Designing an antibody Fv against a Cytophagaceae tetratricopeptide repeat protein

The target, whose residues carry no prefix: MNRREIILSEIKENPQNPFNYYLLAVEERSSGSITSSIEILYELKLNFPDYHPTYYTLAELLYQSDRNTEATSVAEEGIIKAKDLQLLKVSRELEQLILLND

The starting Fv, numbered sequentially along its heavy (H:) and light (L:) chains: VH: QVQLQQSGAELARPGASVKLSCKATGYTLTNSYIQWVKQRPGQGMEWIGAIHLQAGYARYTQKFKGKATLTADKSSSTAFMQLRSLASEDSAVYYCARVGFIFDPNNKLYWGQGTTLTVSS VL: QAVVTQESALTTSPGETVTLTCRSSTGADLKGYFVNWVQEKPDHLFTGLIGGDSNRIPGVPARFSGSLIGDKAALTITGAQTEDEAIYFCALWDIRTAVFGGGTKLTVL

A model of the two together, with the target as the first chain:
């Protein structure tokens, strides 16, 4: 089985674990399927809004795809979530991402 | 008891555009995708694409990129599909359906009644 | 991108167990997909049966079960009933998009 198939098998066995969906998005990105990666990350954000790794990776991909307004909106949402979860390092990283793409 | 109510039959000429609707009622739809499927006699079922009613995220099968445009009005819980540059092969019954993605363990699969589109010259 | 193959027709009798199958035309392993099963009755009445390979949709009779067997997805009807006469479609999902099979017409005599 290839890596994508292994990740999908883990999703089938553990459908409530956001990490496996995140791994799928990373795998799609690394294989050049950028649109698929973005769509999976949006699904992850909607279904697991407290899974903070989603926000940075999605915003970064959106910036790289010249979708800057959308990217900033996602990053700002992530900052709010990170602060609510007491993850101040994560919120600073998202703030830096916005500034780097200003 | 979610119901999907589709708009009525359409008759169109080649080259025109048509906009079909699919209204979801009877349930809270905070995390709902509406998919669209084409059925022609003898051609089976073709998946066109899906849209998230709240977020407006749309995705399409490659065949239908440029042919179909999916939009949503979250205030009315209505999904729309616009078909452009109509040709005879676009004559079909079009269904909307709420389908389960693996993110929703309580996902329920509901289908609309279909909208018949006839493209005639 | 894969063509999805189903039996075109099957015949069974009330009380019998029947299995409908679904596979990719390339023979590819279905572990990379999620399989849904949908029932079509006369006048375009569609009802979802199975999602995520084996998860029965709430309200669907227990005689319907979904599984993966080798390189195929299977819909098994244990103790078929006359109202099960219908067309059954499978769909293979890769999270983004889906491909439908051609459908199996099940006759219950």
């Amino acid at each position: 089985m290839n890596r994508r198939e292994i990740i999908l098998s883990e999703i089938k066995e553990n459908p409530q674990n956001p990490f496996n969906y995140y791994l799928l998005a990373v795998e799609e990105r690394s294989s050049g399927s950028i649109t698929s990666s973005i769509e999976i990350l949006y699904e992850l954000k909607l279904n697991f809004p407290d899974y903070h790794p989603t926000y940075y990776t999605l915003a970064e991909l959106l910036y790289q795809s010249d979708r800057n307004t959308e990217a900033t909106s996602v990053a700002e949402e992530g900052i709010i979530k990170a602060k609510d979860l007491q993850l101040l390092k994560v919120s600073r990283e998202l703030e830096q991402l916005i500034l780097l793409n200003d | 008891q979610v119901q999907l109510q589709q708009s009525g039959a359409e008759l169109a000429r080649p080259g025109a555009s048509v906009k079909l609707s699919c209204k979801a009622t009877g349930y809270t739809l905070t995390n709902s995708y509406i998919q669209w499927v084409k059925q022609r006699p003898g051609q089976g079922m073709e998946w066109i694409g899906a849209i998230h009613l709240q977020a407006g995220y749309a995705r399409y099968t490659q065949k239908f990129k440029g042919k179909a445009t999916l939009t949503a009005d979250k205030s009315s819980s209505t999904a729309f599909m616009q078909l452009r540059s109509l040709a005879s092969e676009d004559s079909a019954v079009y269904y909307c359906a709420r389908v389960g993605f693996i993110f929703d363990p309580n996902n329920k699969l509901y289908w609309g009644q279909g909208t018949t589109l006839t493209v005639s010259s | 991108q894969a063509v999805v193959t189903q039996e075109s027709a099957l015949t069974t009798s009330p009380g019998e167990t029947v299995t409908l199958t679904c596979r990719s035309s390339t023979g590819a392993d279905l572990k990379g997909y999620f399989v849904n099963w949908v029932q079509e009755k006369p006048d375009h009445l569609f009802t979802g049966l199975i999602g995520g390979d084996s998860n029965r949709i709430p309200g669907v009779p227990a005689r319907f079960s979904g599984s993966l067997i080798g390189d195929k997805a299977a819909l098994t009807i244990t103790g078929a009933q006359t109202e099960d006469e219908a067309i059954y479609f499978c769909a293979l999902w890769d999270i983004r998009t889906a491909v439908f099979g051609g459908g199996t017409k099940l006759t219950v005599l």

All structures and binding effects here are computed rather than measured, and they may be mistaken.

Does H:Q54→E push predicted affinity up or down from the starting design? Neither direction, it seems. The glutamine in CDR-H2 has no steady partner, while the glutamate rests against target L46. Elsewhere, the salt bridge from L:R96 to E39 disappears. A leucine offers a carboxylate nothing to pair with, which may be why the new contact earns so little. The starting design remains the baseline, the best so far.

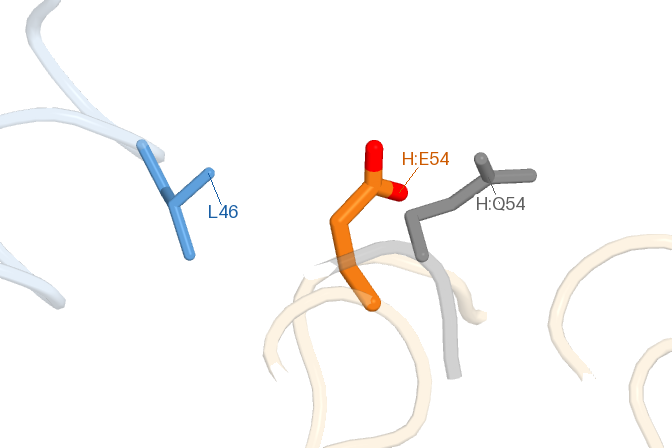
H:Q54→E beside target L46, with the old side chain in gray, the new one in orange and target residues in blue. Each close-up shows one of several predicted models, with close polar atoms joined by dashes; the text counts only contacts that most of the models share.

What is your verdict on H:D104→N: a help, a hindrance or neither for modelled binding? A help. The aspartate in CDR-H3 has no lasting contact, but asparagine lies against N47 and hydrogen-bonds to it, including to its backbone. An amide can donate hydrogen bonds as well as accept them, and dropping a negative charge probably suits this glutamate-rich surface. H:R98 also gains a salt bridge to E43. This variant becomes the baseline.

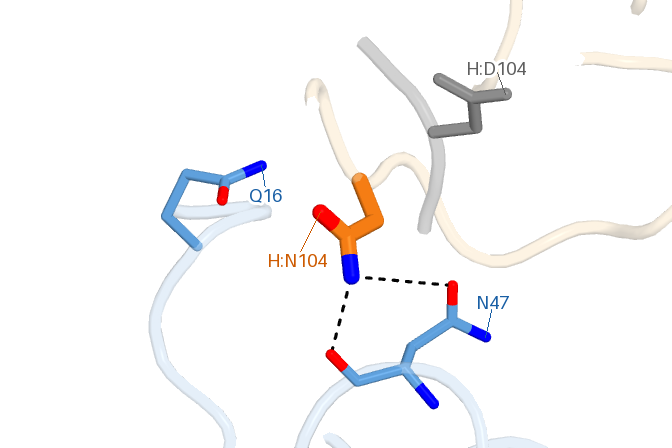
H:D104→N with target Q16 and N47.

Say whether H:A55→L hurts or helps predicted binding. It helps. The alanine in CDR-H2 touches E70, whereas the leucine, in a shifted pose, settles against Y42 and E43 on a target helix. The larger nonpolar side chain plausibly covers the tyrosine ring and the carbon stem of the glutamate. H:N31 now reaches L46 and hydrogen-bonds to N47, and H:Y33 hydrogen-bonds to E43, so the benefit may be spread across the new fit. The swap joins H:N104 in the baseline.

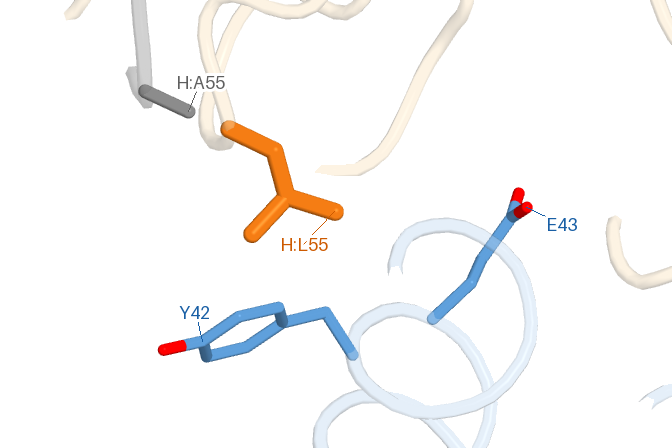
H:A55→L with target Y42 and E43, the old binder overlaid on the new pose.

Can the L:D29→N variant out-bind the baseline in the model? No, it ties. This CDR-L1 aspartate has no steady contact, and asparagine only grazes M1 and E5. H:L55 gains L46, while CDR-L3 loses a backbone hydrogen bond to R4 and a contact with L8. The same acid-to-amide change that paid at H:104 finds no firm partner here, and it is not kept.

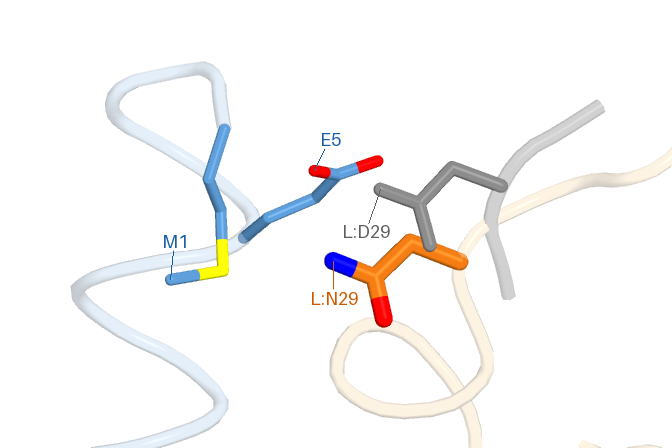
L:D29→N with target M1 and E5.

Which way does H:N31→Q move the computed affinity? Down. In CDR-H1, asparagine leans on L46 and hydrogen-bonds to N47. Glutamine keeps the first contact and loses the second. Both carry an amide, so the likely trouble is reach: an extra methylene puts the group out of register with N47. The asparagine stays.

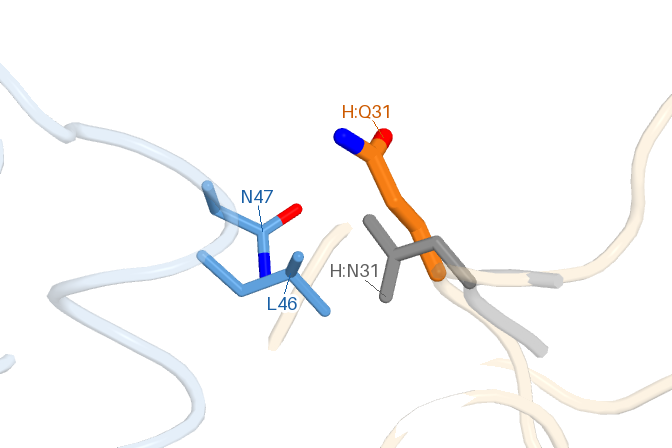
H:N31→Q with target L46 and N47.

Is H:F103→Y predicted to be a help, a hindrance or neither? A large hindrance. At the tip of CDR-H3, phenylalanine nestles among Y21, I40, E43, L44, N47 and F48. Tyrosine gives up all that packing and shows only a backbone hydrogen bond to Y21. The pocket appears too snug and oily for an added hydroxyl, which needs both room and a polar partner. The baseline keeps its phenylalanine.

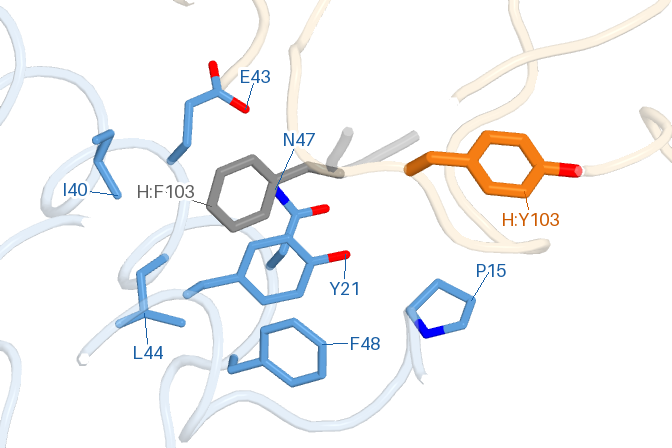
H:F103→Y with target Y21, I40, E43, L44, N47 and F48.

Does H:Y33→M hurt or help in the prediction? Neither. The CDR-H1 tyrosine lies against E43 and hydrogen-bonds to it, while methionine merely brushes it. However, H:Y57 leaves Y42 and takes up both roles at E43. That handover may explain the tie, which holds even though the L:R96 salt bridge to E39 is lost. The baseline is unchanged.

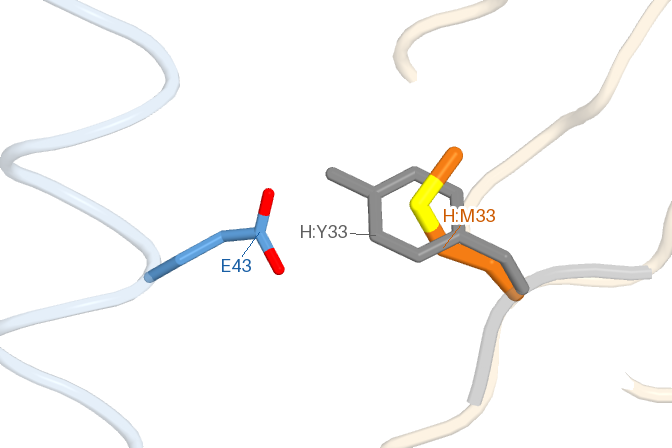
H:Y33→M with target E43.

Is H:L55→R expected to out-bind the baseline? No, it falls far short. Arginine keeps the leucine's contact with Y42 and forms a salt bridge to E43. But H:Y33 loses its hold on E43, and H:N31 loses its hydrogen bond to N47. The long, charged side chain seems to claim the glutamate at its neighbours' expense, and a salt bridge open to water may repay little of that cost. Leucine stays.

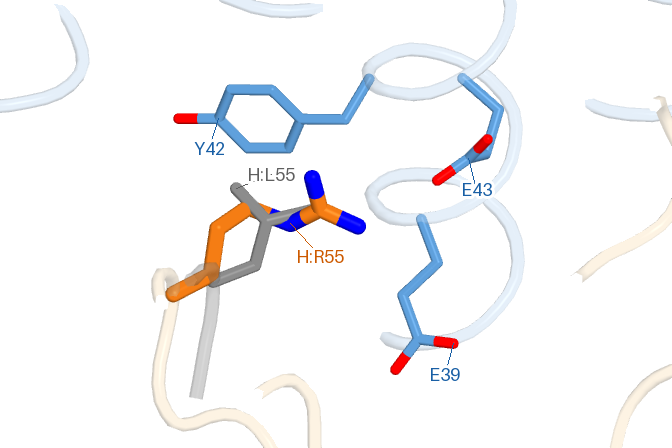
H:L55→R with target E39, Y42 and E43, the old binder overlaid on the new pose.

Would you expect H:Y33→E to raise or lower modelled affinity? It lowers it. The tyrosine's hydrogen bond and packing with E43 give way to a carboxylate sitting close to that same acidic residue. H:R59 also loses its salt bridge to E39. Since neutral methionine is tolerated here, charge repulsion is a better explanation than the missing hydrogen bond alone. The swap is dropped.

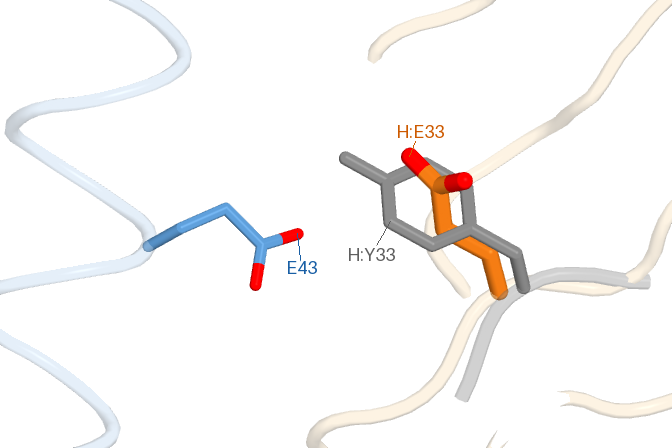
H:Y33→E with target E43.

How would you judge L:D94→V for predicted binding: help, hindrance or neither? A hindrance. This CDR-L3 position makes a backbone hydrogen bond to R4 as aspartate and no steady contact as valine. CDR-H3 also rearranges: H:F101 gains contacts, but H:I102 loses its backbone bond to Y21 and H:F103 slips away from E43 and L44. Other variants lose the R4 bond and still tie, so the disturbed pocket may matter more. The aspartate is retained.

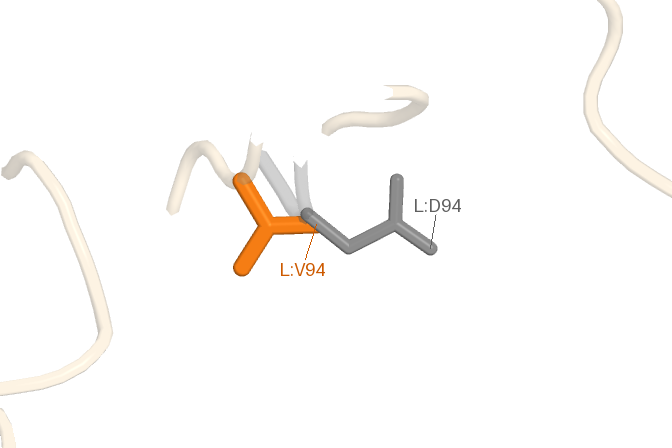
L:D94→V, with no target residue near enough to be drawn.

Say whether H:Y57→S helps or hurts computed binding. It hurts. The CDR-H2 tyrosine spreads across E39 and Y42, whereas serine offers only a hydrogen bond to E39. H:Y33 moves from E43 to E39, and the bond between H:N31 and N47 breaks. A small polar group apparently cannot replace a broad ring in seating this loop on the helix. The baseline stands.

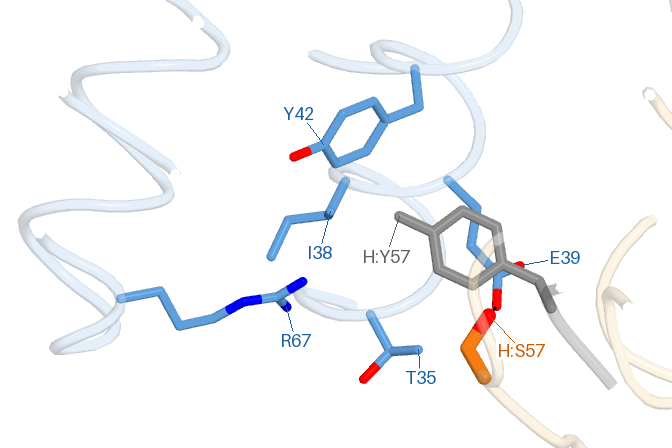
H:Y57→S with target E39, Y42 and their neighbours.

Can H:L55→M beat the baseline's predicted affinity? No, it falls short. Methionine still meets Y42 but lets go of E43. In CDR-H3, H:I102 loses its backbone bond to Y21, and H:F103 loses E43 and L44. With alanine, arginine and methionine all behind leucine, the site seems to want a compact, branched shape as well as nonpolar bulk. Leucine is kept.

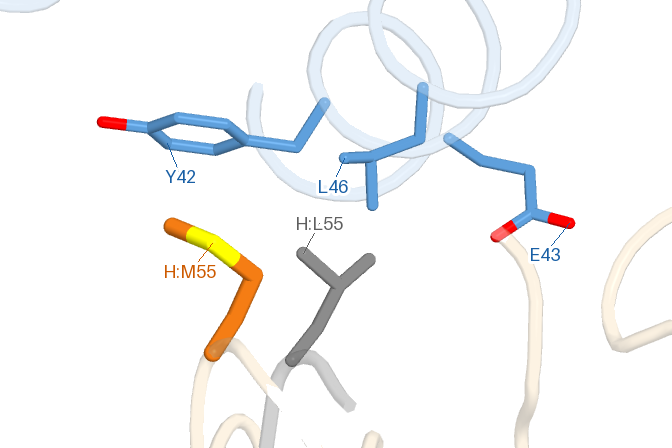
H:L55→M with target Y42, E43 and L46.

Does L:G32→V send predicted affinity up or down? Down. The CDR-L1 glycine skims R4, E5 and L8 on the target's first helix, and valine presses against E5 and L8. In exchange, L:K31 loses M1, L:D53 loses its packing against K12, and L:D94 loses its bond to R4. The added bulk probably props the light chain away from the helix, or strains a loop shape that glycine allows. Glycine stays.

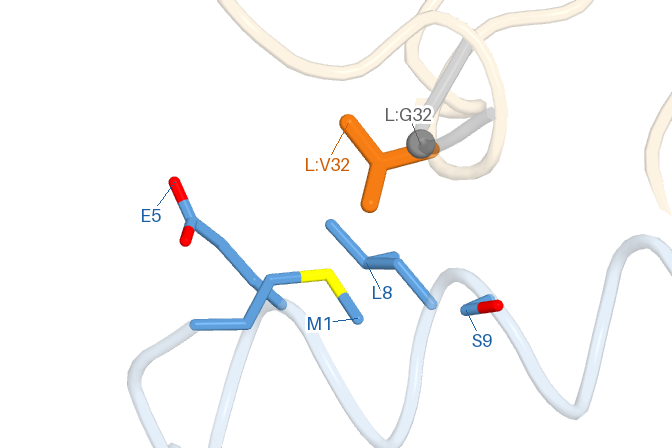
L:G32→V with target M1, E5, L8 and S9, the old binder overlaid on the new pose.

What is your verdict on H:F101→H/L:G52→R: help, hindrance or neither in the model? A hindrance. In CDR-H3, histidine turns a glancing contact with E43 into a hydrogen bond. In CDR-L2, arginine reaches K12 and P15 where glycine had no steady partner, and elsewhere L:R96 loses S36. The added contacts do not explain the decline. Placing arginine beside a lysine could be costly, but neither swap is tested alone, so neither can take the blame. Both are discarded.

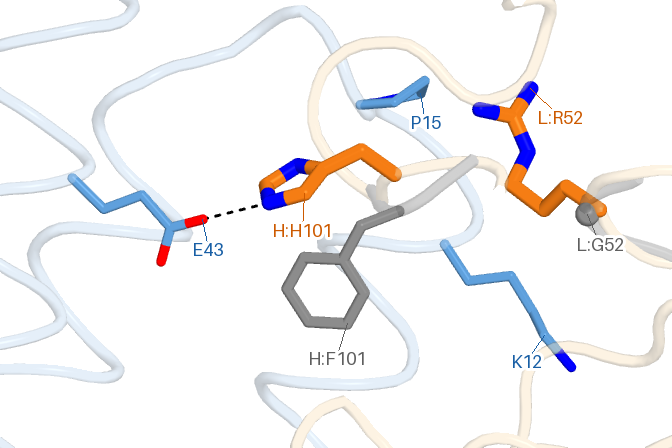
H:F101→H/L:G52→R with target K12, P15 and E43, the old binder overlaid on the new pose.

Does L:R96→Y help or hurt the expected binding? Neither. The CDR-L3 arginine touches S36 and forms a salt bridge with E39. Tyrosine stays against S36 and trades the bridge for hydrogen bonds to E28 and S36. The exchange looks roughly even, suggesting that this position does not need a positive charge. The baseline keeps arginine.

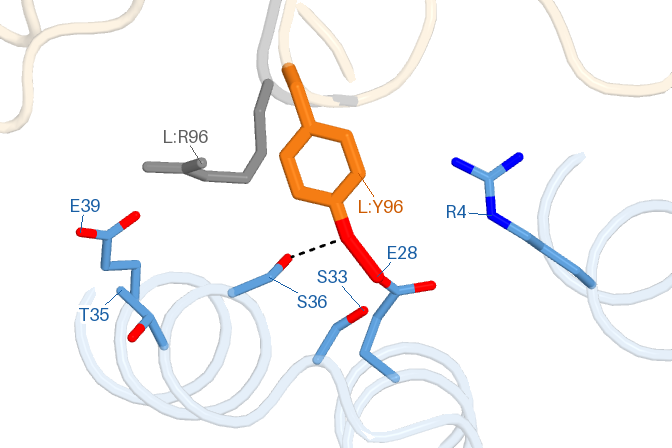
L:R96→Y with target E28, S36 and E39.

Can the L:D53→Y variant out-bind the baseline, as modelled? No, it ties. The CDR-L2 aspartate lies against K12 and pairs with its charge, while tyrosine keeps only the packing. L:I95 meanwhile trades R4 and L24 for E28. A ring laid along the lysine's carbon chain may be worth about as much as the salt bridge. The swap is not carried forward.

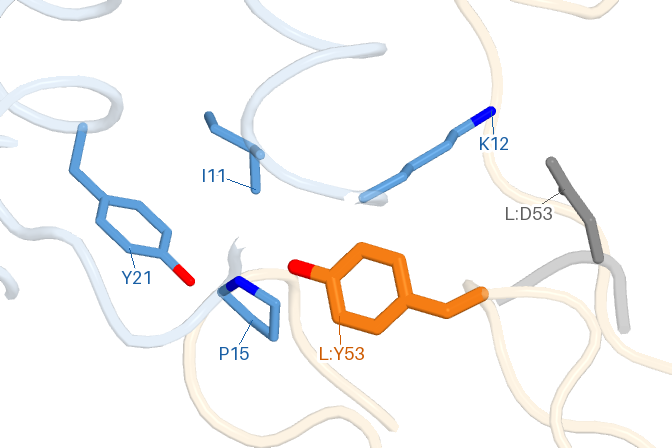
L:D53→Y with target I11, K12, P15 and Y21, the old binder overlaid on the new pose.

In your opinion, does H:F103→Q push computed affinity up or down? Down, by a long way. Like tyrosine, glutamine abandons the pocket and is left with a backbone hydrogen bond to Y21. H:F101 moves onto I40 and E43, but the hydrogen bonds from H:N31 to N47 and from H:Y33 to E43 are lost. Both replacements at this position bring a polar end, which supports the inference that the pocket wants a purely nonpolar occupant. Phenylalanine remains.

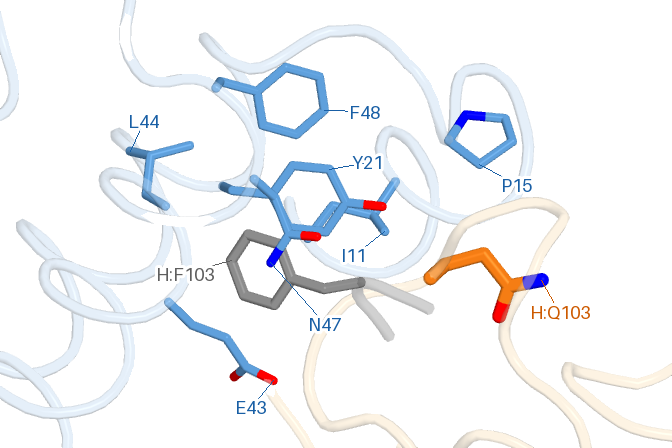
H:F103→Q with target Y21, E43, L44, N47 and F48.

Is H:Y57→F/L:R96→N a help, a hindrance or neither for predicted binding? A help. Phenylalanine keeps the tyrosine's contacts with E39 and Y42, so the hydroxyl seems dispensable. Asparagine gives up the arginine's salt bridge to E39 and only brushes S36. H:L55 extends to L46, and L:I95 exchanges L24 for E28. These contacts do not clearly account for the gain, and neither swap is tested separately, so the credit belongs to the pair. Both enter the baseline.

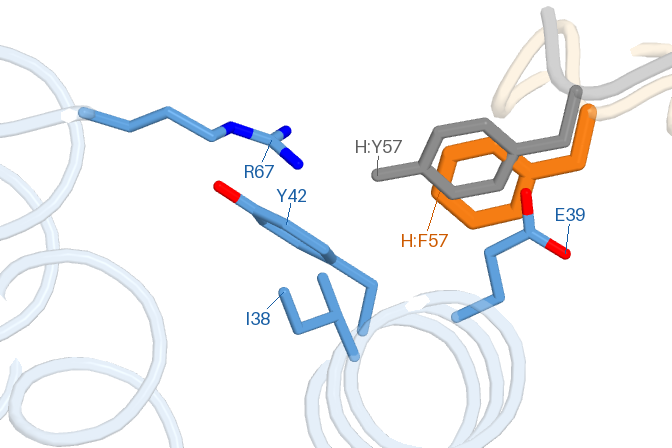
H:Y57→F with target I38, E39, Y42 and R67.

The best design overall is therefore H:A55→L/H:Y57→F/H:D104→N/L:R96→N. It is predicted to bind far better than the starting Fv, with a confidently modelled interface.

Its sequence: VH: QVQLQQSGAELARPGASVKLSCKATGYTLTNSYIQWVKQRPGQGMEWIGAIHLQLGFARYTQKFKGKATLTADKSSSTAFMQLRSLASEDSAVYYCARVGFIFNPNNKLYWGQGTTLTVSS VL: QAVVTQESALTTSPGETVTLTCRSSTGADLKGYFVNWVQEKPDHLFTGLIGGDSNRIPGVPARFSGSLIGDKAALTITGAQTEDEAIYFCALWDINTAVFGGGTKLTVL

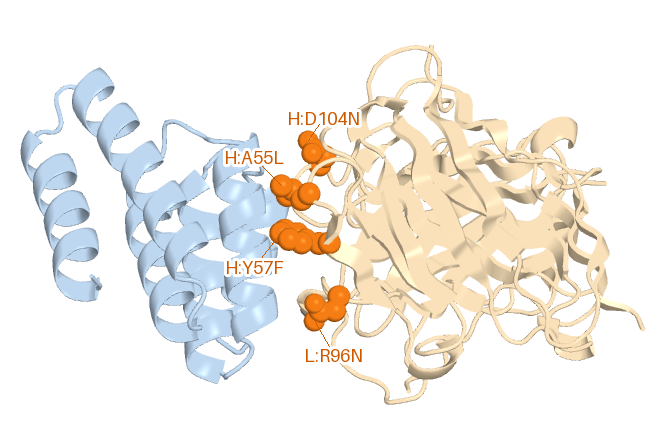
The whole final complex, with the target in pale blue, the binder in pale orange and the side chains that differ from the start as orange spheres.

The predictions favor, above all, phenylalanine at H:103, filling the pocket formed by Y21, I40, E43, L44, N47 and F48. Along the helix from E39 to N47, they favor branched leucine at H:55 over Y42, E43 and L46, an aromatic ring at H:57 over E39 and Y42, and the short amide of H:N31 at N47. H:33 does best uncharged beside E43, with tyrosine and methionine about equal. Asparagine is preferred to aspartate at H:104, although its bonds to N47 do not persist in the final model.

The light chain holds the target's N-terminal end through backbone hydrogen bonds from L:K31 and L:Y33 to K12 and from L:D94 to R4, with L:F34 against L8 and K12. Here the models favor keeping glycine at L:32 and aspartate at L:94, while the salt bridges at L:53 and L:96 appear replaceable.

The predictions argue against a polar group at H:103, an acid facing E43, long flexible chains at H:55, a longer amide at H:31, a small polar residue at H:57 and added bulk at L:32. They tend to reward a new hydrogen bond or salt bridge only when the surrounding fit survives it.